The target is a DUF4377 domain-containing protein from Bacteroidota: MKSINKRFYFAFVCALLFVVTSCESEDTDILFSDLEVFVSGTLSGNPRSDLKVAIYETEEDAINEVNALTFPQFTDSAGYAFFQDLEPGFRYWVRVDTTLIHNINETEQLDEGFNEISMTIL

We start from this antibody Fv: VH: QVHLEESGGGLVKPGGSLRLSCVASGFTFSRYRMSWIRQAPGKGLEWLSYIQGDGRSSSNADSMKGRFTISRDNARSSLYLQVHSLRVEDTAVYYCARYRRISRRGGPALDHWGQGTLVTVSS VL: QSALTQPPSASGTPGQRVTISCSGSSSNIGGYAVHWYQQLPGTAPKLLIYSNNKRPSGVPDRFSGSRSGTSASLAISGLRSEDEADYYCAANDNTRPAYVFGTGTKVTVL

Modelled complex:
């Protein structure tokens, strides 16, 4: 649904430009998944700020803190961290760290465009 | 054709300020993470900062904290680096660069670079 | 925010194989893929190898990369005069800052 207008428009525009000039359209409009991570305190229920959040392909990588897929992000004052450039159609492992502890959860299979996950940490 | 064009460099006295600009074309700018990198004459590459495609998150190298601020204007396809309190050791060529979007199995790579803009800090 | 360590120089004659090491730590190469950049004299860097061992379109297959533990290597086989350049490794770092370059290696073709 989110990509349907782009695909339809892309094909039409590319055909027109090829007839007159070379087609300038590129794969840079390939849709990716964005992921919003919300972190709250397990006991308080309040948003947790300035916590490191990272994305991994496998649980083992998240546990071992290796092969992170993106730049680590830090939750903002409202408890959110944001990730772009995730490949749609896959599940990902999200790790949140404090100084002493961590929590790791798996996402749903991500759709193109906006996705979200809520996590807690002690 | 992906293109990045830096501007705003020049000669400035110590303690001065500049705003560096990078105009992007040939791709959907708002979907790409961007960085600034500099290179002092005869020296290696030094990473300075990055910013996410939507501008919601950014980070700077610790050594630049408080003096350099990265920002972007997605409506103008432009990346900025505001530099303050310039010192002689900030003399360098400043590059903007774009990260690849495909990131499974590893961190991002800088797949396109501008040609750089020279900042010279001299009394 | 230490740079990744590279030898300052490497050299070879045309047709030889040259390797460039890149040494890091568990916070960078140990946890993140390594990328390599080539900088020809007087030009901007360009991406040479990404995700340890993948070549962008237009990079010849005589360039190859590998990563093991906290170290990485770039190999140039069949060395040619146009390979005379500076080479930098790079990786994410899981601290702040988030990205580090290597110290750079000047390759000279004899």

Numbering runs sequentially along each chain. H: and L: mark the heavy and light chains, and residues without a prefix belong to the target. Every structure and effect here is a prediction; none comes from a binding measurement.

Let's look at the site. Phe71 is surrounded by H:Tyr50, H:Tyr99, H:Pro108, L:Asn92, L:Ala98 and L:Tyr99, while CDR-L1 pairs backbone to backbone with Asn67 and Ala68. CDR-H2 meets Gln73, Phe82 and Gln84. The surface is also rich in acids, and heavy-chain arginines form salt bridges with Asp34, Glu57, Asp85 and Glu87.

Each mutant is built on, and compared with, the best design so far, which we call the incumbent.

## H:Gly106→Tyr

Our first mutation, H:Gly106→Tyr in CDR-H3, is predicted to be neutral. Glycine grazes Ala68 and Leu69, and the much larger tyrosine only brushes Leu69. Elsewhere, hydrogen bonds to Leu69 and Thr70 appear while salt bridges to Asp34 and Glu87 go, perhaps an even trade. We keep glycine.

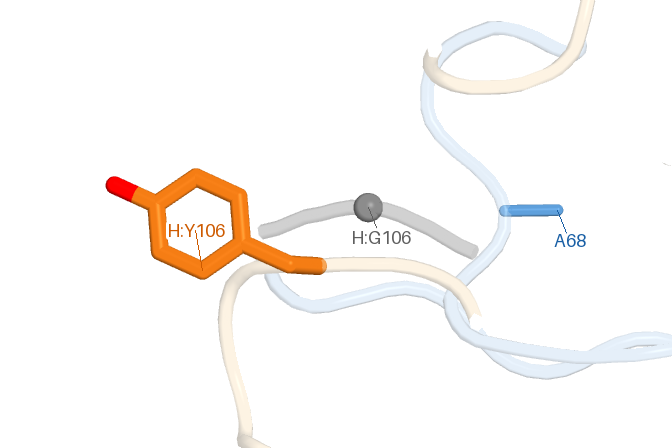
H:Gly106→Tyr near Ala68, with the old side chain gray, the new one orange and the target blue. Dashes in these pictures mark polar contacts in a single prediction; only those that persist from model to model count as bonds in the text.

## H:Ser57→Arg

With H:Ser57→Arg, the Fv is predicted to bind much more weakly. This CDR-H2 serine hydrogen-bonds to Gln73, whereas the mutant cannot be placed reliably on the target. Arginine may be too long for a spot suited to a small hydroxyl.

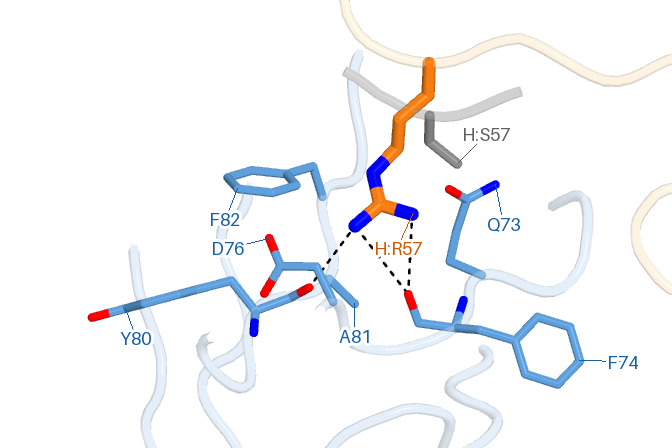
H:Ser57→Arg among target residues including Gln73, Phe74 and Phe82.

## L:Asp93→Asn

L:Asp93→Asn, in CDR-L3, is predicted to be deleterious. The aspartate hardly reaches Pro72, and the mutant's pose is uncertain, so the contacts don't explain why removing this charge hurts.

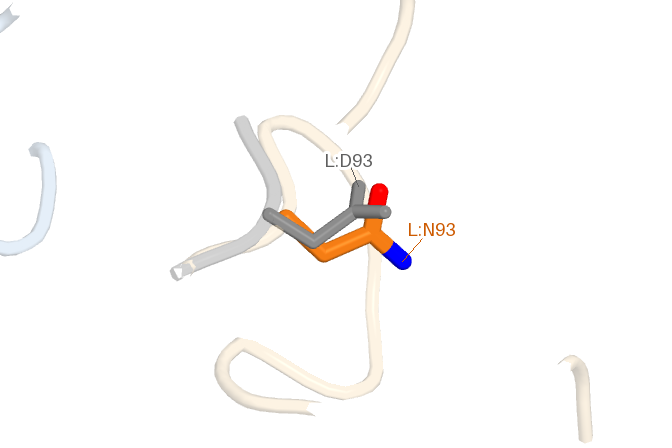
L:Asp93→Asn, with no target residue near enough to draw.

## L:Tyr99→His

The L:Tyr99→His mutant is predicted to bind more weakly. Tyrosine lies against Phe71; with histidine, no dependable arrangement emerges. A smaller, more polar ring is plausibly a poorer partner for phenylalanine.

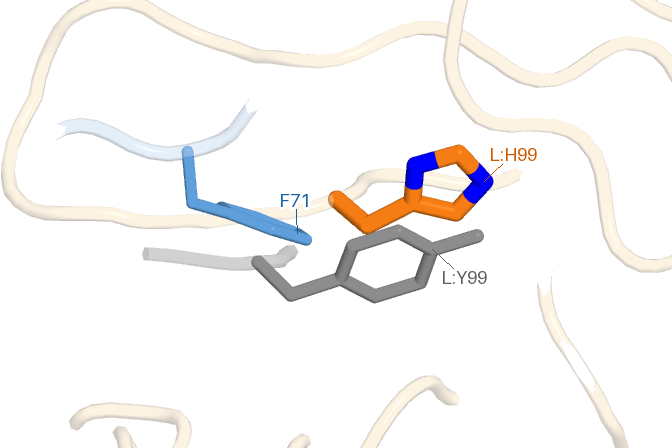
L:Tyr99→His beside Phe71.

## H:Thr28→Phe and H:Arg56→Lys

Together, H:Thr28→Phe and H:Arg56→Lys are predicted to be deleterious. In the incumbent, the threonine skims the target's own Thr28 and the arginine rests on Phe82. Lysine lacks arginine's flat, stackable end, but without a trustworthy pose or separate mutants we cannot assign blame.

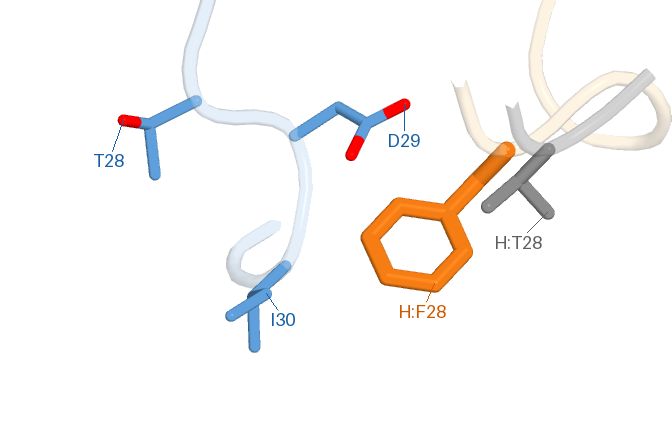
H:Thr28→Phe near the target's Thr28, Asp29 and Ile30.

## L:Asn92→Ala

L:Asn92→Ala is predicted to be strongly beneficial, and this mutant becomes the incumbent. Both side chains contact Phe71 from CDR-L3, but a methyl group probably suits that ring better than an amide needing hydrogen-bond partners.

The surroundings adjust too. H:Arg33 bonds to Thr70, H:Ile102 meets Leu86 and L:Pro97 meets Phe74, while salt bridges to Asp50 and Glu87 disappear, along with L:Ala98's packing against Phe71.

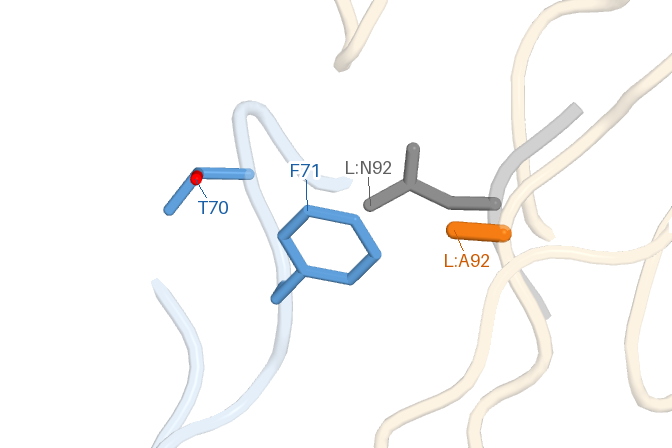
L:Asn92→Ala with Thr70 and Phe71.

## H:Arg31→His

Make H:Arg31→His in CDR-H1, and the design is predicted to bind far more weakly. Arginine lies along Phe32 and pairs with Asp34; the shorter, mostly uncharged histidine settles on Leu31 instead. Hydrogen bonds to Thr70 and Gln73 also go, though one forms to Asp29. Reach and charge may both matter here.

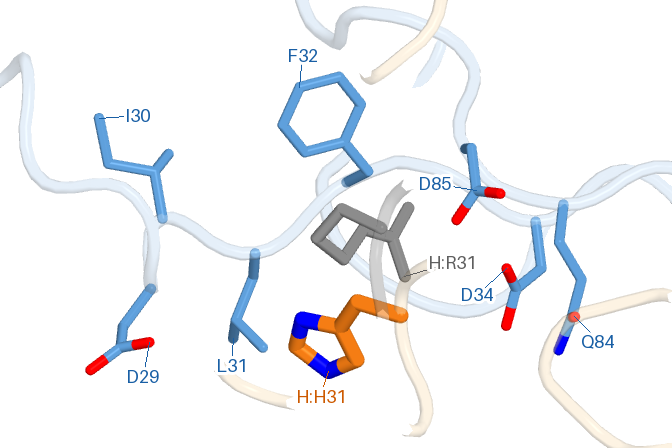
H:Arg31→His amid target residues including Leu31, Phe32 and Asp34.

## H:Tyr50→Val

The CDR-H2 mutant H:Tyr50→Val is predicted to bind more tightly, so we carry it forward. Valine gives up tyrosine's hydrogen bond to Gln73 but stays against Phe71. Meanwhile H:Arg33 joins in at Phe71, H:Pro108 meets Thr70, and L:Tyr32 bonds to the Thr70 backbone. A compact hydrophobe seems to let its neighbours close in.

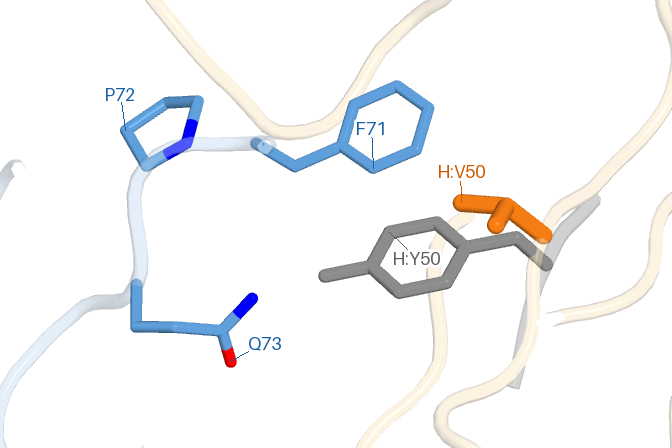
H:Tyr50→Val beside Phe71, Pro72 and Gln73.

## L:Ala33→Tyr

In CDR-L1, L:Ala33→Tyr is predicted to be deleterious. Alanine has no persistent target contact, and tyrosine reaches Asn67. But L:Tyr32 loses its Thr70 bond while picking up Pro72, and L:Asn94 loses a backbone bond to Lys52. The added bulk may displace useful interactions.

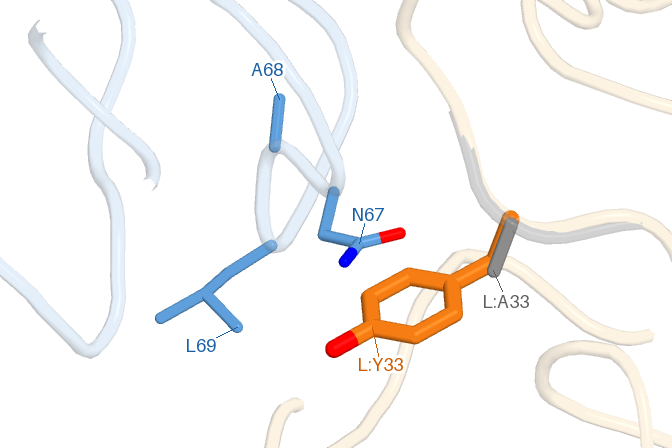
L:Ala33→Tyr near Asn67, Ala68 and Leu69, with the old binder overlaid on the new pose.

## H:Asp54→Gly

H:Asp54→Gly is predicted to be strongly deleterious. This CDR-H2 aspartate nestles against Gln84 and bonds to it through its backbone; glycine keeps only a glancing contact. Other residues pick up Gln84, yet packing at Leu86 and Tyr92 and the bond from L:Tyr32 to Thr70 are lost. Glycine's flexibility may unsettle the loop.

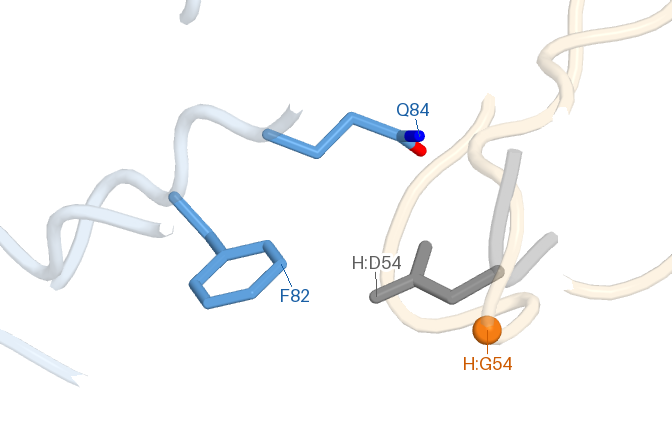
H:Asp54→Gly with Phe82 and Gln84.

## H:Ser103→Leu

Back in CDR-H3, H:Ser103→Leu is predicted to be neutral, and the incumbent stays. Serine brushes Leu69, and leucine merely brushes Leu69 and Glu87, apparently finding nowhere to bury its larger side chain.

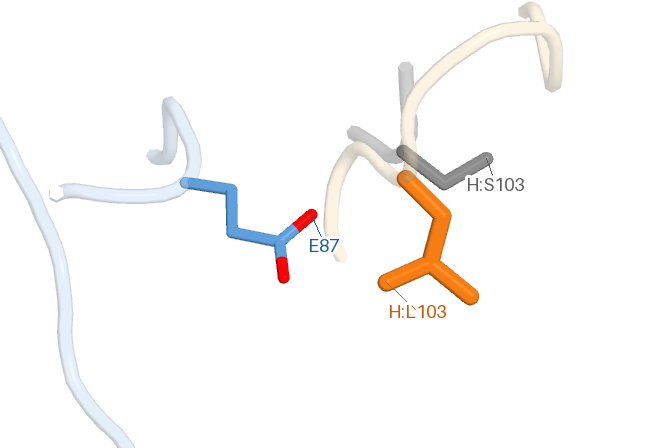
H:Ser103→Leu near Glu87.

## H:Asp54→Gly and L:Arg96→Gly

A mutant combining H:Asp54→Gly with L:Arg96→Gly is predicted to bind much more weakly. The aspartate engages Gln84 and the arginine lightly touches Pro72 and Phe74; with both gone, the pose is unresolved. The heavy-chain mutation is already costly alone, so the light-chain contribution is unclear.

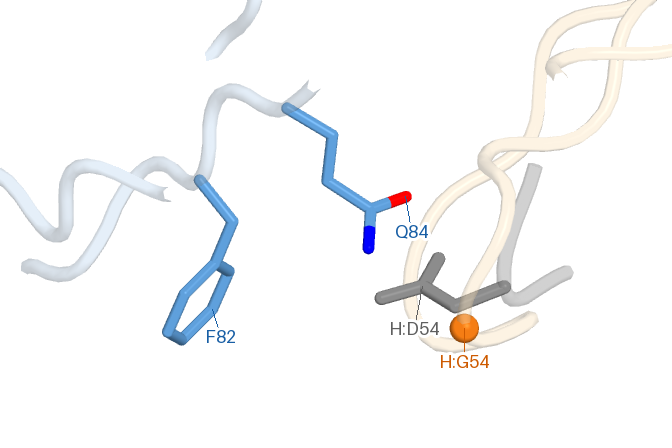
H:Asp54→Gly in the double mutant, beside Phe82 and Gln84.

## H:Arg31→Lys and L:Tyr32→Leu

Pairing H:Arg31→Lys with L:Tyr32→Leu is predicted to be deleterious. Lysine keeps Phe32 but, despite its charge, misses the Asp34 salt bridge. Leucine keeps Ala68 but leaves Thr70, having no hydroxyl to offer its backbone. Elsewhere, Asp85 switches partners from H:Arg101 to H:Arg33. Either mutation could be responsible.

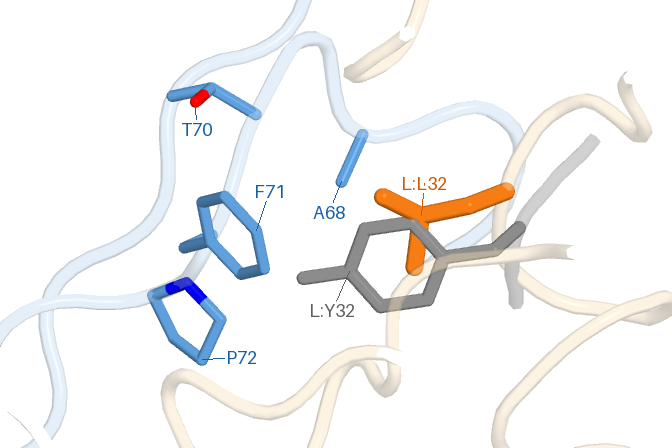
L:Tyr32→Leu with Ala68, Thr70, Phe71 and Pro72.

## H:Gly107→Arg

With H:Gly107→Arg, the antibody is predicted to bind far more weakly. Glycine just touches Ala68 and Leu69, and the mutant finds no convincing placement. This part of CDR-H3 may need glycine's small size or backbone freedom.

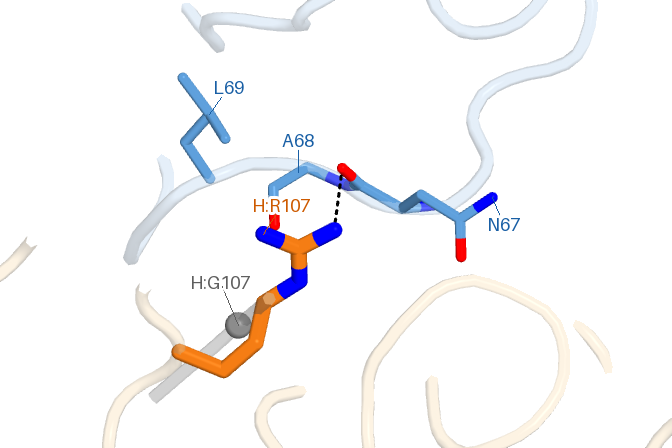
H:Gly107→Arg near Asn67, Ala68 and Leu69.

## L:Thr95→Asp

The CDR-L3 mutation L:Thr95→Asp is predicted to be strongly deleterious. Threonine grazes Phe74, aspartate makes no lasting contact, and the light chain's bonds to Thr70 and Lys52 vanish. Extra negative charge may be unwelcome against an acidic target, though the local contacts explain little.

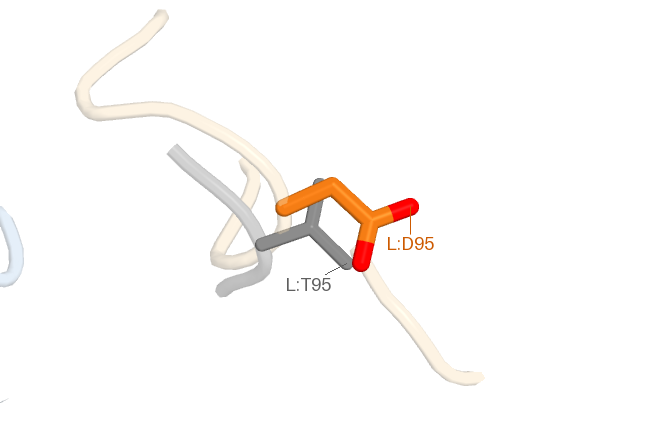
L:Thr95→Asp, with no target residue within drawing distance.

## H:Ile102→Arg and L:Ala98→Tyr

The mutant carrying H:Ile102→Arg and L:Ala98→Tyr is predicted to bind much more weakly. Arginine trades isoleucine's packing against Thr70, Asp85 and Leu86 for a salt bridge to Glu87. Tyrosine covers Phe71, Pro72 and Phe74, where alanine scarcely reaches Phe71. That sounds attractive, but H:Arg33, H:Pro108 and L:Tyr32 all lose interactions with Thr70. Either larger residue might be prying that region apart.

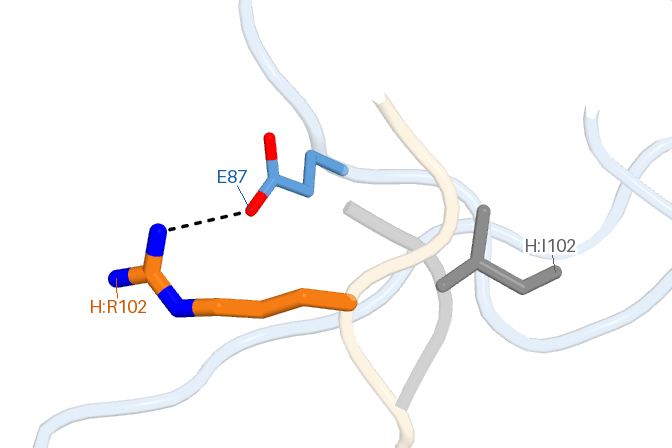
H:Ile102→Arg beside Glu87, with the old binder overlaid on the new pose.

## H:Ile102→Pro and L:Gly31→Ser

H:Ile102→Pro with L:Gly31→Ser is predicted to be beneficial, and both enter the incumbent. Proline keeps Thr70 and Asp85 and exchanges Leu86 for Leu69. Serine preserves the backbone pairing with Asn67 and Ala68 and adds a hydrogen bond to the Glu65 backbone.

Elsewhere, contacts form with Asp27, Phe32 and Gln84, while heavy-chain arginines give up interactions with Thr70, Asp85 and Tyr92. Both mutations may stiffen their loops, but we cannot divide the credit.

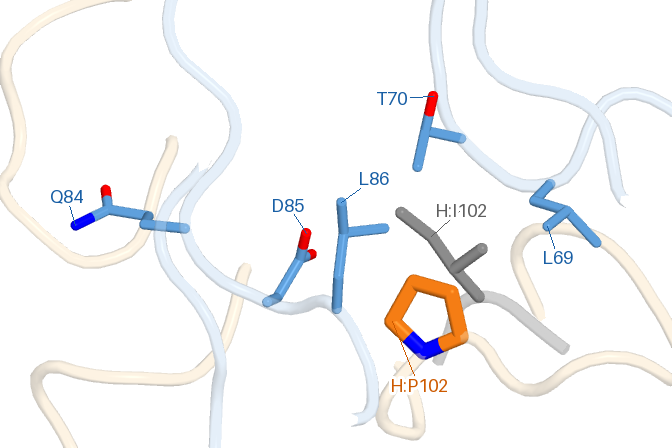
H:Ile102→Pro among Leu69, Thr70, Gln84, Asp85 and Leu86.

## What this target wants

Here is the best design overall: VH: QVHLEESGGGLVKPGGSLRLSCVASGFTFSRYRMSWIRQAPGKGLEWLSVIQGDGRSSSNADSMKGRFTISRDNARSSLYLQVHSLRVEDTAVYYCARYRRPSRRGGPALDHWGQGTLVTVSS VL: QSALTQPPSASGTPGQRVTISCSGSSSNIGSYAVHWYQQLPGTAPKLLIYSNNKRPSGVPDRFSGSRSGTSASLAISGLRSEDEADYYCAAADNTRPAYVFGTGTKVTVL

It carries L:Asn92→Ala, H:Tyr50→Val, H:Ile102→Pro and L:Gly31→Ser. Its interface is modelled with confidence, and it is predicted to bind much more tightly than the starting Fv.

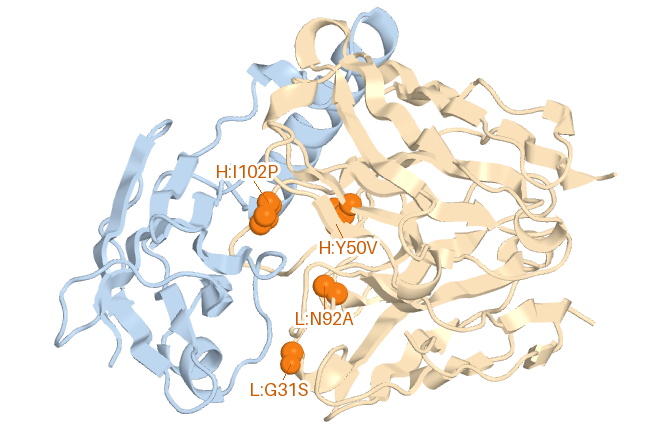
The final complex, with the target pale blue, the binder pale orange and the mutated side chains as orange spheres.

So what do the predictions favor? First, a snug, largely nonpolar enclosure for Phe71, with compact side chains at L:Ala92 and H:Val50 and an aromatic one at L:Tyr99. H:Tyr99 and H:Pro108 also line it, though neither is varied here.

Second, they favor a close fit along Glu65 to Thr70, with the pairing of L:Ser31 and H:Pro102, a tiny H:Gly107, and the hydroxyl of L:Tyr32. That tyrosine's bond to the Thr70 backbone is repeatedly lost in mutants predicted to bind more weakly.

Third, they favor keeping H:Arg31 across Phe32 and Asp34, and H:Asp54 against Gln84. Other heavy-chain arginines meet the acids Asp27, Glu57, Asp85 and Glu87.

Finally, the predictions argue against arginine in place of H:Ser57 or H:Gly107, tyrosine at L:Ala33, asparagine at L:Asp93 and aspartate at L:Thr95. On this surface, they reward side chains that fit alongside their neighbours over larger ones that gain contacts at those neighbours' expense.